# Nanobody design against the trigger factor PPIase domain

The target was the FKBP-type PPIase domain of trigger factor from *Finegoldia magna*.

Target sequence: NDTVSINFKGFVDDKAFDGGEAEDYELVLGSHTFIPGFEEQIVGHNAGDEFDVNVKFPEDYHEDSLKGKDAKFECKINSIKEKVLP

Starting nanobody, numbered sequentially along the chain: QVQLVESGGGLAQAGGSLRLSCAASGRTESIRDMAWFRQPPGKEREFVAAGFGPPRGIYYADSVKGRFTISRDNAKNTVYLQMNSLKPEDTAVYYCAAQTRYSSYREEKFDYWGQGTQVTVSS

A model of the two together, with the target as the first chain:
């Protein structure tokens, strides 16, 4: 349940797609707000790590041009904050 | 710089349906995501639905899952909330909100807000 600050940039067929990038995004691990498979590939990385996340957009995704597409997100973890559970 | 206008609120009977719209105008190119919130009488404003923009999935509050559906027009500056199987507990002022940077769905992360539209569900 850590909060990570992450940069990412998404690619389909080696081409960046509009809206697929962010800097300093605060993602709460375990929130399930990203498509399936994304958060799992962040687990185990440390601040400063640069890595790829490979995912498949669901067939019913809300963006028609991305439905069912394989994507690569180039990621960097900027910082990690540990959350204290209640 | 960005104006949000909600419409479609009104009176419904329990079990009924309403469709809300939120039109954005002004510098809409700065908008990264739009969301619905609601404020029930005497309660704090709460998140309802959002999640446009890869790699995010559409996300609903537990209290509305399976009954409400958020959608967006092709130009991406109007969002809709289809509310089915309405309950008296859905009575609230519904707000449209926009954020200019991707971030969490906490209300303080939203930069622009509409004035709200009242939804009243009678038993």
């Amino acid at each position: 349940n850590d909060t990570v600050s992450i940069n990412f940039k998404g690619f389909v067929d080696d081409k960046a797609f509009d809206g697929g990038e962010a800097e300093d995004y605060e993602l709460v691990l375990g929130s399930h707000t990203f498509i399936p498979g994304f958060e799992e590939q962040i687990v185990g990385h440390n601040a400063g790590d640069e890595f790829d996340v490979n995912v498949k957009f669901p067939e019913d995704y809300h963006e028609d041009s991305l439905k069912g597409k394989d994507a690569k997100f180039e990621c960097k973890i900027n910082s990690i904050k540990e959350k204290v559970l209640p | 710089q960005v104006q949000l206008v909600e419409s479609g609120g009104g009176l419904a009977q329990a079990g009924g349906s309403l469709r809300l719209s939120c039109a954005a105008s002004g510098r809409t190119e700065s908008i990264r995501d739009m969301a619905w919130f609601r404020q029930p009488p005497g309660k704090e404003r709460e998140f309802v639905a959002a999640g446009f923009g890869p790699p995010r999935g559409i996300y609903y509050a537990d209290s509305v899952k399976g009954r409400f559906t958020i959608s967006r027009d092709n130009a991406k500056n109007t969002v809709y909330l289809q509310m089915n199987s309405l309950k008296p507990e859905d009575t609230a002022v519904y707000y449209c909100a926009a954020q200019t940077r991707y971030s969490s769905y906490r209300e303080e992360k939203f930069d622009y807000w509409g004035q709200g539209t009242q939804v009243t569900v009678s038993s």

All structures and effects on binding described here were computed predictions, not measurements.

## Round 1: Phe52→Val

Where Phe52→Val was made in CDR2, the binder's predicted affinity fell sharply. The phenylalanine had rested against the target's His62, and with valine no reliable pose emerged. A short, branched side chain probably could not replace the broad face that the ring offered the histidine.

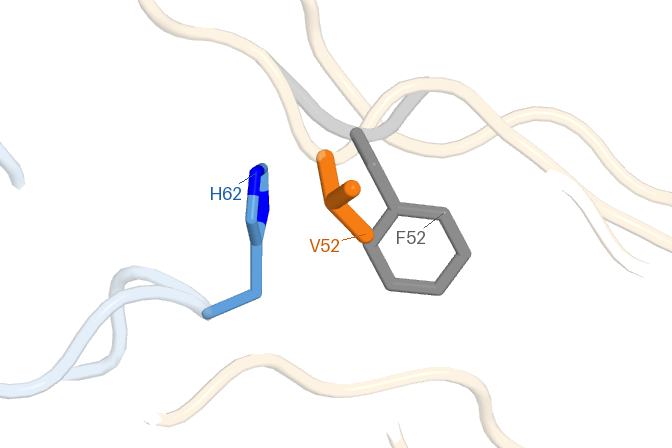
Phe52→Val beside the target's His62, with the old side chain in gray, the new one in orange and target residues in blue. The close-ups each come from a single predicted structure, whose polar contacts are dashed; the text follows the consensus of the predictions, so the two can differ.

## Round 2: Phe52→Tyr

With Phe52→Tyr, modelled recognition of the target deteriorated severely. Tyrosine kept the ring that had met the target's His62 and added only a hydroxyl, yet the complex could not be placed with confidence. The site may have had no room for a polar tip, although the contacts did not explain so large a loss.

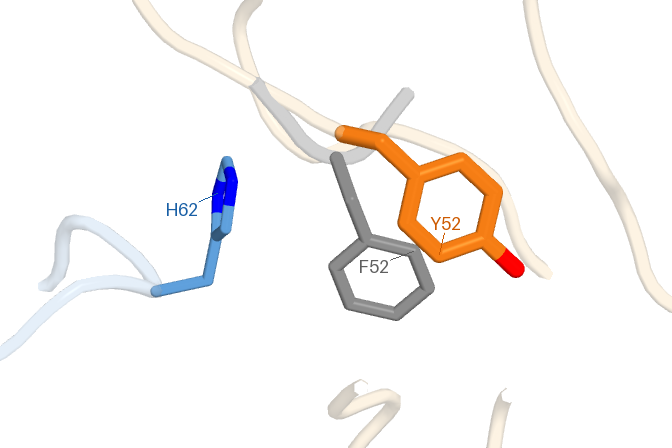
Phe52→Tyr next to the target's His62.

## Round 3: Pro55→Met

Engineering Pro55→Met into CDR2 gave the target a much looser predicted partner. The proline had nestled among the target's Phe8, Phe34, Phe38 and Phe73, with a main-chain hydrogen bond to the backbone of target Ile35. Methionine yielded no dependable pose. Hydrophobicity alone seemed insufficient in a pocket that probably suited proline's compact ring and constrained backbone.

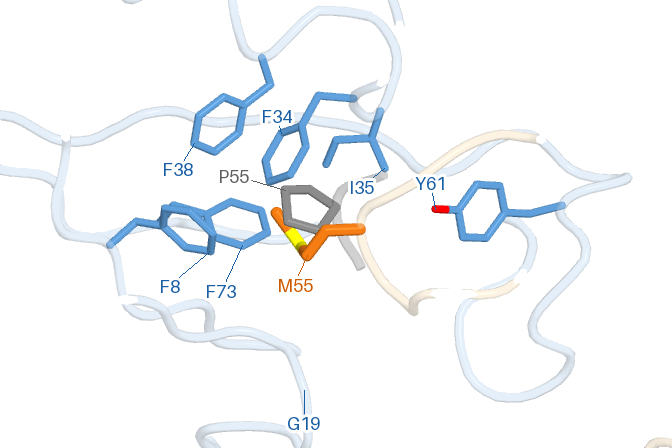
Pro55→Met among the target's Phe8, Phe34, Ile35, Phe38 and Phe73.

## Round 4: Tyr102→His

Where Tyr102→His was made in CDR3, computed affinity was essentially preserved. Like tyrosine, histidine hydrogen-bonded to the backbone of the target's Gly19 and lay against its Ala22 and Tyr25. Binder Pro55 picked up target Ile35, while binder Tyr105 left target Thr33. Either polar aromatic ring appeared adequate, and the baseline kept tyrosine.

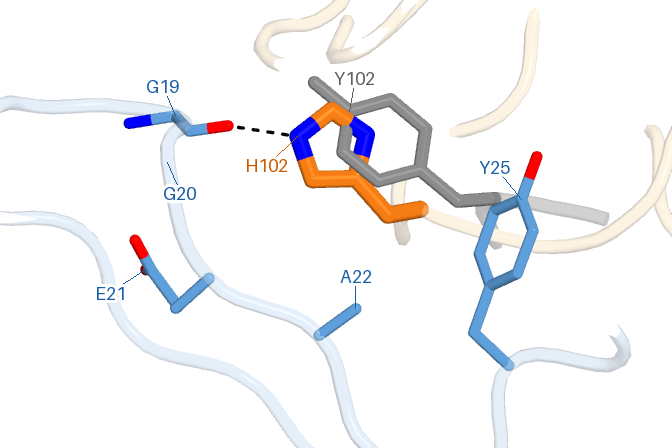
Tyr102→His near the target's Gly19, Ala22 and Tyr25.

## Round 5: Ile58→Ser

With Ile58→Ser in CDR2, predicted recognition declined. Isoleucine had leaned on the target's His62, as binder Phe52 did, and the serine variant had no trustworthy pose. A small polar residue presumably removed nonpolar surface needed beside the histidine.

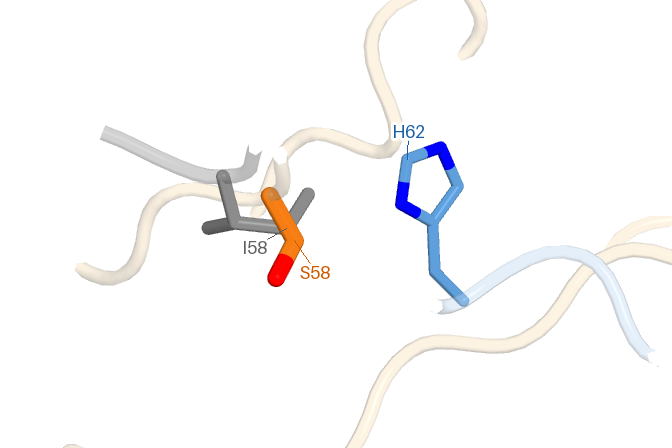
Ile58→Ser beside the target's His62.

## Round 6: Pro55→Glu

Introducing Pro55→Glu made the binder a far looser partner in the prediction. The proline's fit among the target's phenylalanines and its backbone bond to target Ile35 gave way to an uncertain pose. Burying a carboxylate among aromatic rings would be costly, but since methionine had also fared badly, losing proline's shape was probably part of the penalty.

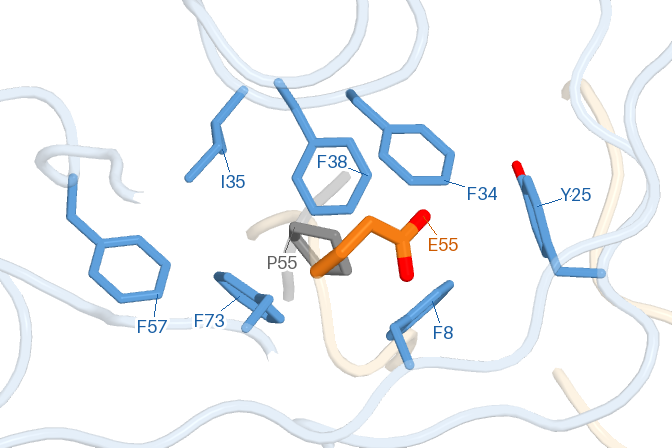
Pro55→Glu with the target's Phe8, Phe34, Ile35, Phe38 and Phe73.

## Round 7: Tyr59→Arg

Where Tyr59→Arg was made in CDR2, modelled affinity held about level. Tyrosine had touched the target's Thr33, whereas arginine found no lasting partner. Binder Tyr105 also lost that threonine, but binder Arg56 gained it, and binder Arg101 formed a salt bridge with target Asp24. Either these shifts offset one another or the original contact mattered little. The substitution was not retained.

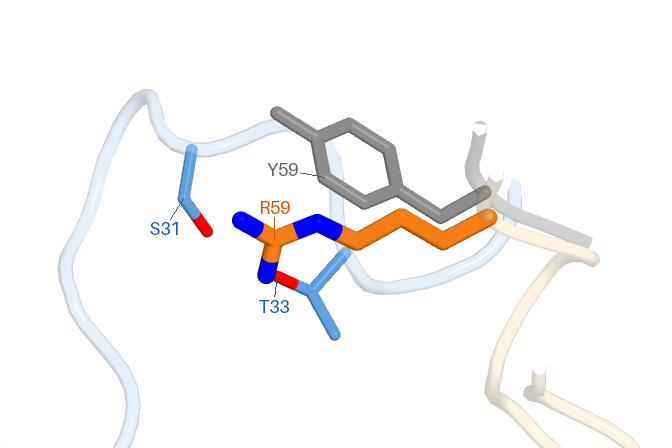
Tyr59→Arg near the target's Ser31 and Thr33.

## Round 8: Tyr59→Phe

With Tyr59→Phe, computed recognition continued much as before. Phenylalanine met the target's Thr33 just as tyrosine had, suggesting that the hydroxyl contributed little. Taken with the arginine result, this pointed to a tolerant position at the edge of the interface. The starting design remained the baseline.

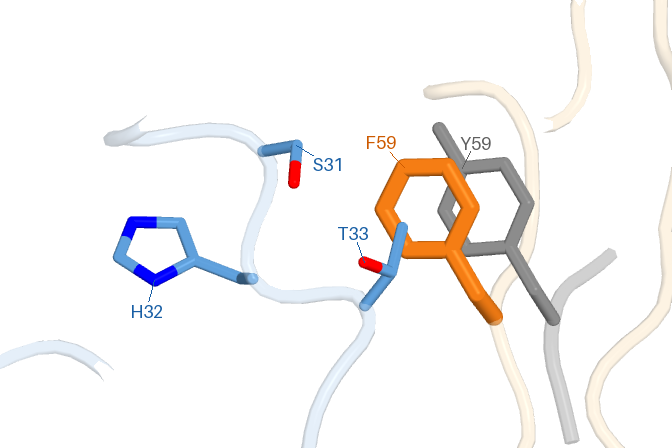
Tyr59→Phe alongside the target's Ser31, His32 and Thr33.

## Round 9: Gly57→Asp

Engineering Gly57→Asp into CDR2 gave the target a tighter predicted partner. Glycine had supplied only a main-chain hydrogen bond to the backbone of the target's Thr33. Aspartate kept that bond and added packing against target Ile35. Binder Pro55 now reached Ile35 too, and binder Tyr102 settled against target Gly19.

No salt bridge appeared, so the benefit plausibly came from added contact surface and a less flexible loop. This variant became the baseline.

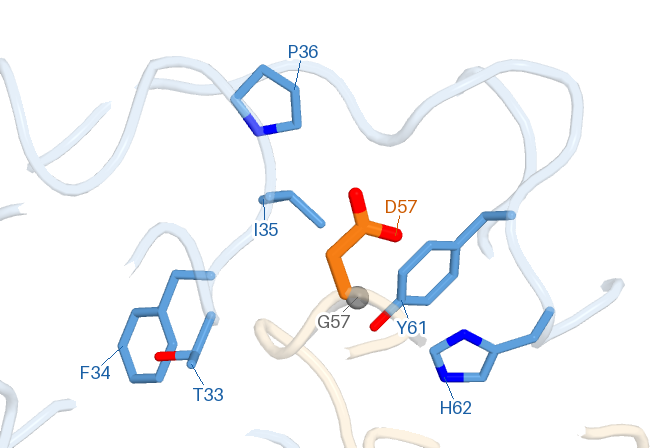
Gly57→Asp beside the target's Thr33, Phe34 and Ile35.

## Round 10: Ile58→Leu

Where Ile58→Leu was made on the Asp57 baseline, predicted affinity hardly moved. Leucine took over isoleucine's contact with the target's His62, and nothing else was gained or lost. Unlike serine, it kept the same nonpolar bulk, which seemed sufficient here. Isoleucine stayed in the baseline.

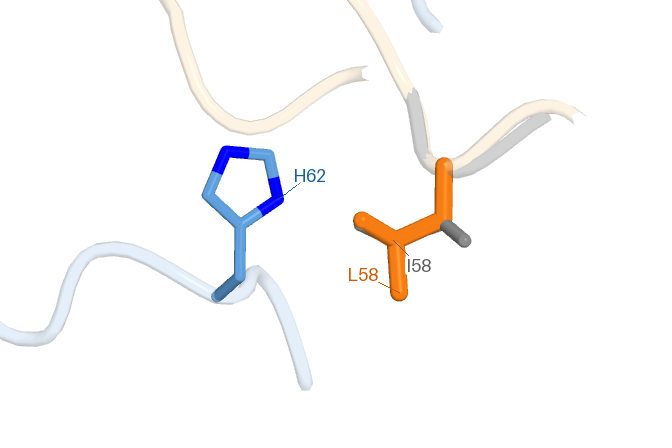
Ile58→Leu against the target's His62.

## Round 11: Phe52→Pro

With Phe52→Pro, modelled recognition deteriorated drastically. In this baseline, the binder's Phe52 engaged the target's His62 through both packing and a hydrogen bond from its own backbone. The proline variant did not settle into a credible pose. Proline removed the aromatic face and the backbone NH while restricting the loop's geometry, any of which could have disturbed that arrangement.

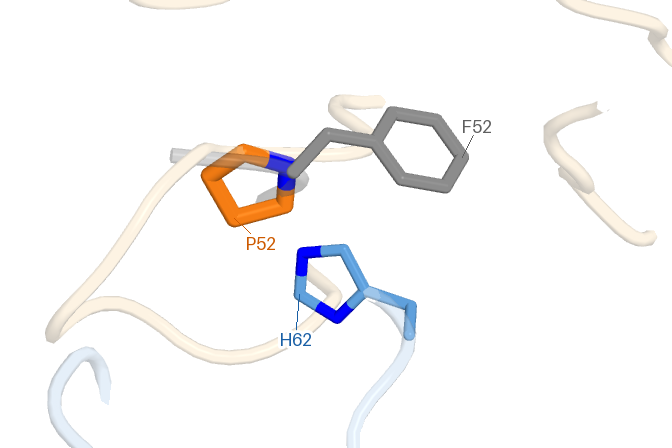
Phe52→Pro next to the target's His62.

## Round 12: Gly51→Tyr

Introducing Gly51→Tyr into CDR2 left the target with a much looser computed partner. The glycine's backbone had hydrogen-bonded to the target's His62, and with tyrosine the binding mode became unclear. A large ring probably crowded a spot where the main chain needed to approach closely, or disturbed the loop's fold. Smaller replacements were not tried.

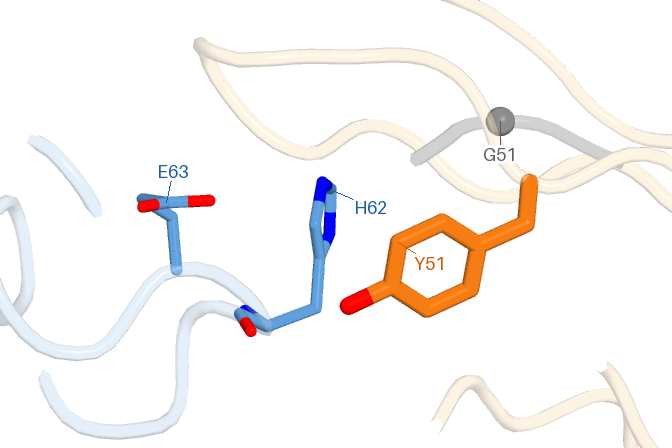
Gly51→Tyr laid onto the earlier design's pose, near the target's His62 and Glu63.

## Round 13: Arg56→Phe

Where Arg56→Phe was made in CDR2, predicted affinity climbed. Arginine had lain against the target's Tyr25 and Phe34 and hydrogen-bonded to that tyrosine. Phenylalanine gave up this bond but kept the packing, along with the backbone hydrogen bond to target Tyr61. A rigid, uncharged ring probably suited these aromatic neighbours better than a flexible, charged chain.

Nearby, binder Pro54 exchanged target Tyr61 for Gly19, binder Asp57 gained target Phe34, and binder Arg101 hydrogen-bonded to the backbone of target Glu23. Phe56 joined Asp57 in the baseline.

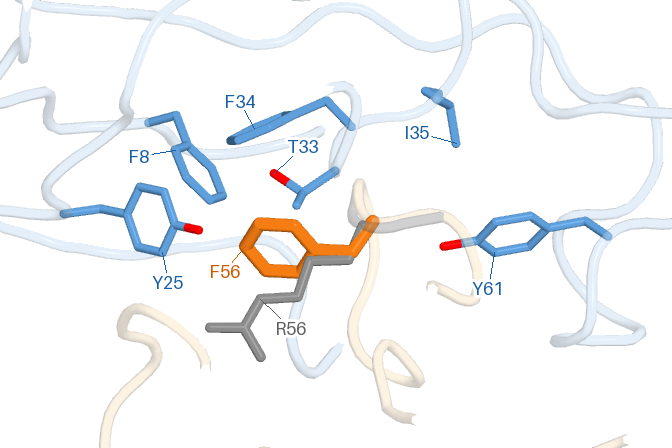
Arg56→Phe among the target's Phe8, Tyr25, Phe34 and Tyr61.

## Round 14: Phe52→Val

With Phe52→Val on the baseline carrying Phe56 and Asp57, computed recognition weakened. This time a pose survived, in which valine kept the backbone hydrogen bond to the target's His62 but lost the packing against it. Binder Pro54, Pro55 and Phe56 gained target Tyr61, Phe57 and Thr33 respectively, while binder Tyr59 lost Thr33.

The penalty was milder than in round 1, perhaps because the rest of the loop was better anchored. Even so, the new contacts apparently could not make up for the missing ring.

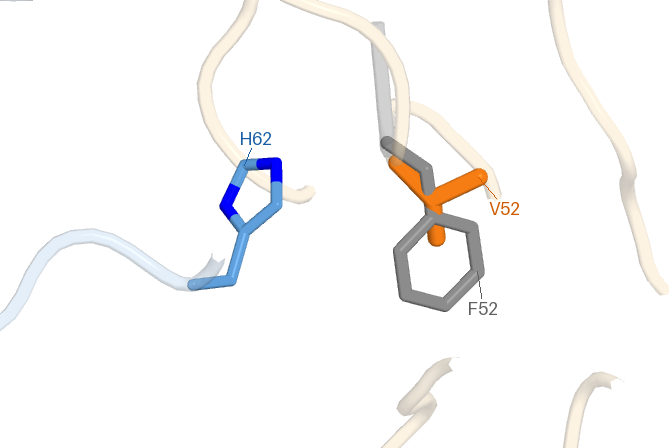
Phe52→Val beside the target's His62.

## Round 15: Pro55→Leu

Engineering in Pro55→Leu produced a far looser modelled partner. Proline had contacted the target's Phe8, Phe34, Ile35, Phe38 and Phe73 and held the backbone bond to Ile35, whereas leucine gave no convincing pose. Together with methionine and glutamate, this suggested a preference for proline itself, consistent with a fold that recognizes prolyl peptide bonds.

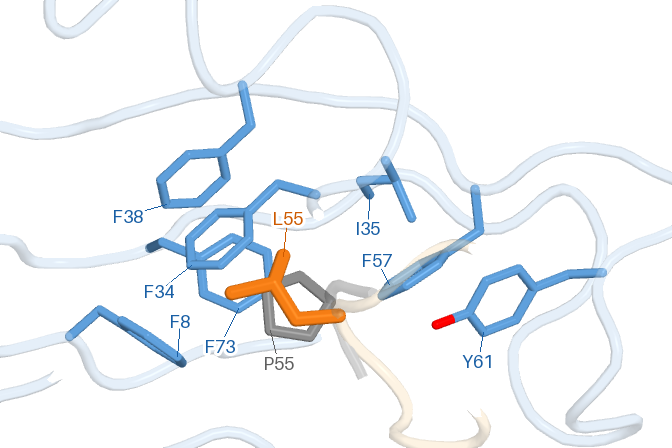
Pro55→Leu surrounded by the target's Phe8, Phe34, Ile35, Phe38 and Phe73.

## Round 16: Ile58→Leu

Where Ile58→Leu was made on the baseline carrying Phe56 and Asp57, predicted affinity rose. Leucine again simply replaced isoleucine against the target's His62, and the gains lay elsewhere. Binder Pro55 reached target Phe57, and binder Ser103 in CDR3 formed a main-chain hydrogen bond with the strand at target Glu26.

The same substitution had been neutral in round 10, before Phe56 was present. Leucine's different branching may have let the revised loop seat better, though its own contact did not explain the difference. Leu58 entered the baseline.

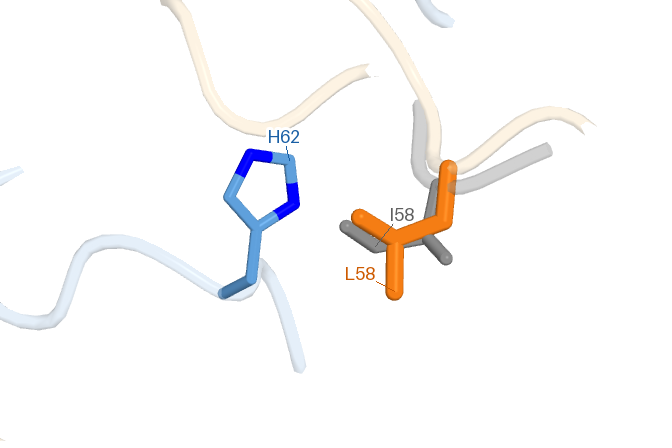
Ile58→Leu against the target's His62.

## Round 17: Phe56→Val

With Phe56→Val, modelled recognition deteriorated. Phenylalanine had packed against the target's Phe8, Tyr25 and Phe34. Of these, valine kept only Phe34, while picking up target Thr33 and hydrogen-bonding through its backbone to target His62 as well as Tyr61.

Binder Pro55 lost target Phe57, binder Asp57 lost target Phe34, and binder Tyr102 lost its bond to target Gly19. New contacts from the binder's Arg32, Pro54 and Tyr102 evidently did not compensate. Valine was probably too short to span the aromatic patch, and Phe56 stayed.

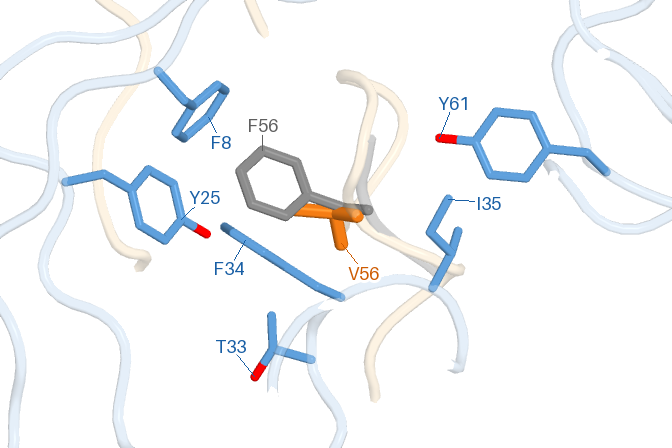
Phe56→Val among the target's Phe8, Tyr25, Thr33, Phe34 and Tyr61.

## Round 18: Tyr102→Leu

Introducing Tyr102→Leu gave the target a looser predicted partner. Tyrosine had hydrogen-bonded to the backbone of the target's Gly19 and packed against its Gly19, Ala22 and Tyr25, whereas leucine touched only target Phe8. Binder Pro54 also lost target Gly19, binder Asp57 lost target Phe34, and binder Ser103 lost its bond to target Glu26.

Since histidine had been tolerated earlier, the position seemed to need a flat ring able to donate a hydrogen bond. The baseline kept Tyr102.

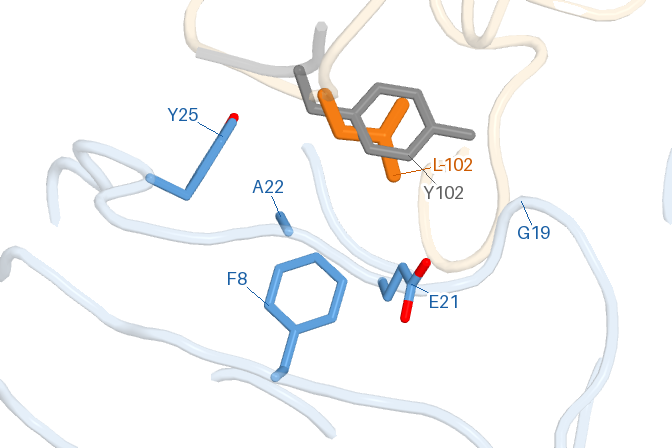
Tyr102→Leu near the target's Phe8, Gly19, Ala22 and Tyr25.

## The final design

The best design was the baseline from round 16, combining Arg56→Phe, Gly57→Asp and Ile58→Leu. It was predicted to bind far better than the starting nanobody, with a confidently modelled interface.

Final sequence: QVQLVESGGGLAQAGGSLRLSCAASGRTESIRDMAWFRQPPGKEREFVAAGFGPPFDLYYADSVKGRFTISRDNAKNTVYLQMNSLKPEDTAVYYCAAQTRYSSYREEKFDYWGQGTQVTVSS

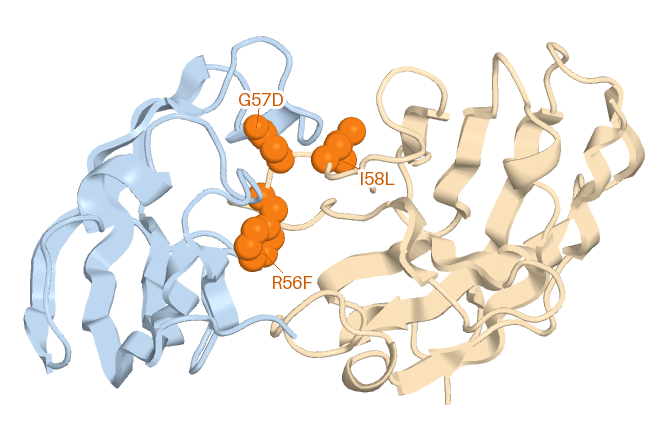
The whole final complex, with the target in pale blue, the binder in pale orange and side chains that differ from the start as orange spheres.

## What the predictions favored

The predictions favored a CDR2 loop that placed Pro55 in the target's pocket of Phe8, Phe34, Phe38, Phe57 and Phe73, with backbone bonds to target Ile35 and Thr33. Binder position 56 did best with an aromatic ring against target Phe8, Tyr25 and Phe34. At binder position 57, aspartate outperformed glycine, apparently through packing or loop rigidity.

Around the target's His62, the preferred binder residues were glycine at 51, phenylalanine at 52 and a sizeable aliphatic side chain at 58, with leucine ahead only once Phe56 was present. In CDR3, position 102 suited a hydrogen-bonding ring directed at the backbone of target Gly19. Binder position 59 was permissive. Binder Pro54, which lay against target Phe17, Gly19, Phe57 and Leu66, was never varied, nor were the framework's Arg72 and Lys76, which formed salt bridges with target Glu63.

The binder changes to avoid, on these predictions, were replacing Pro55 or Phe52 even with hydrophobic or similar residues, adding a bulky ring at 51, shrinking 56 or 58, and putting a purely aliphatic side chain at 102.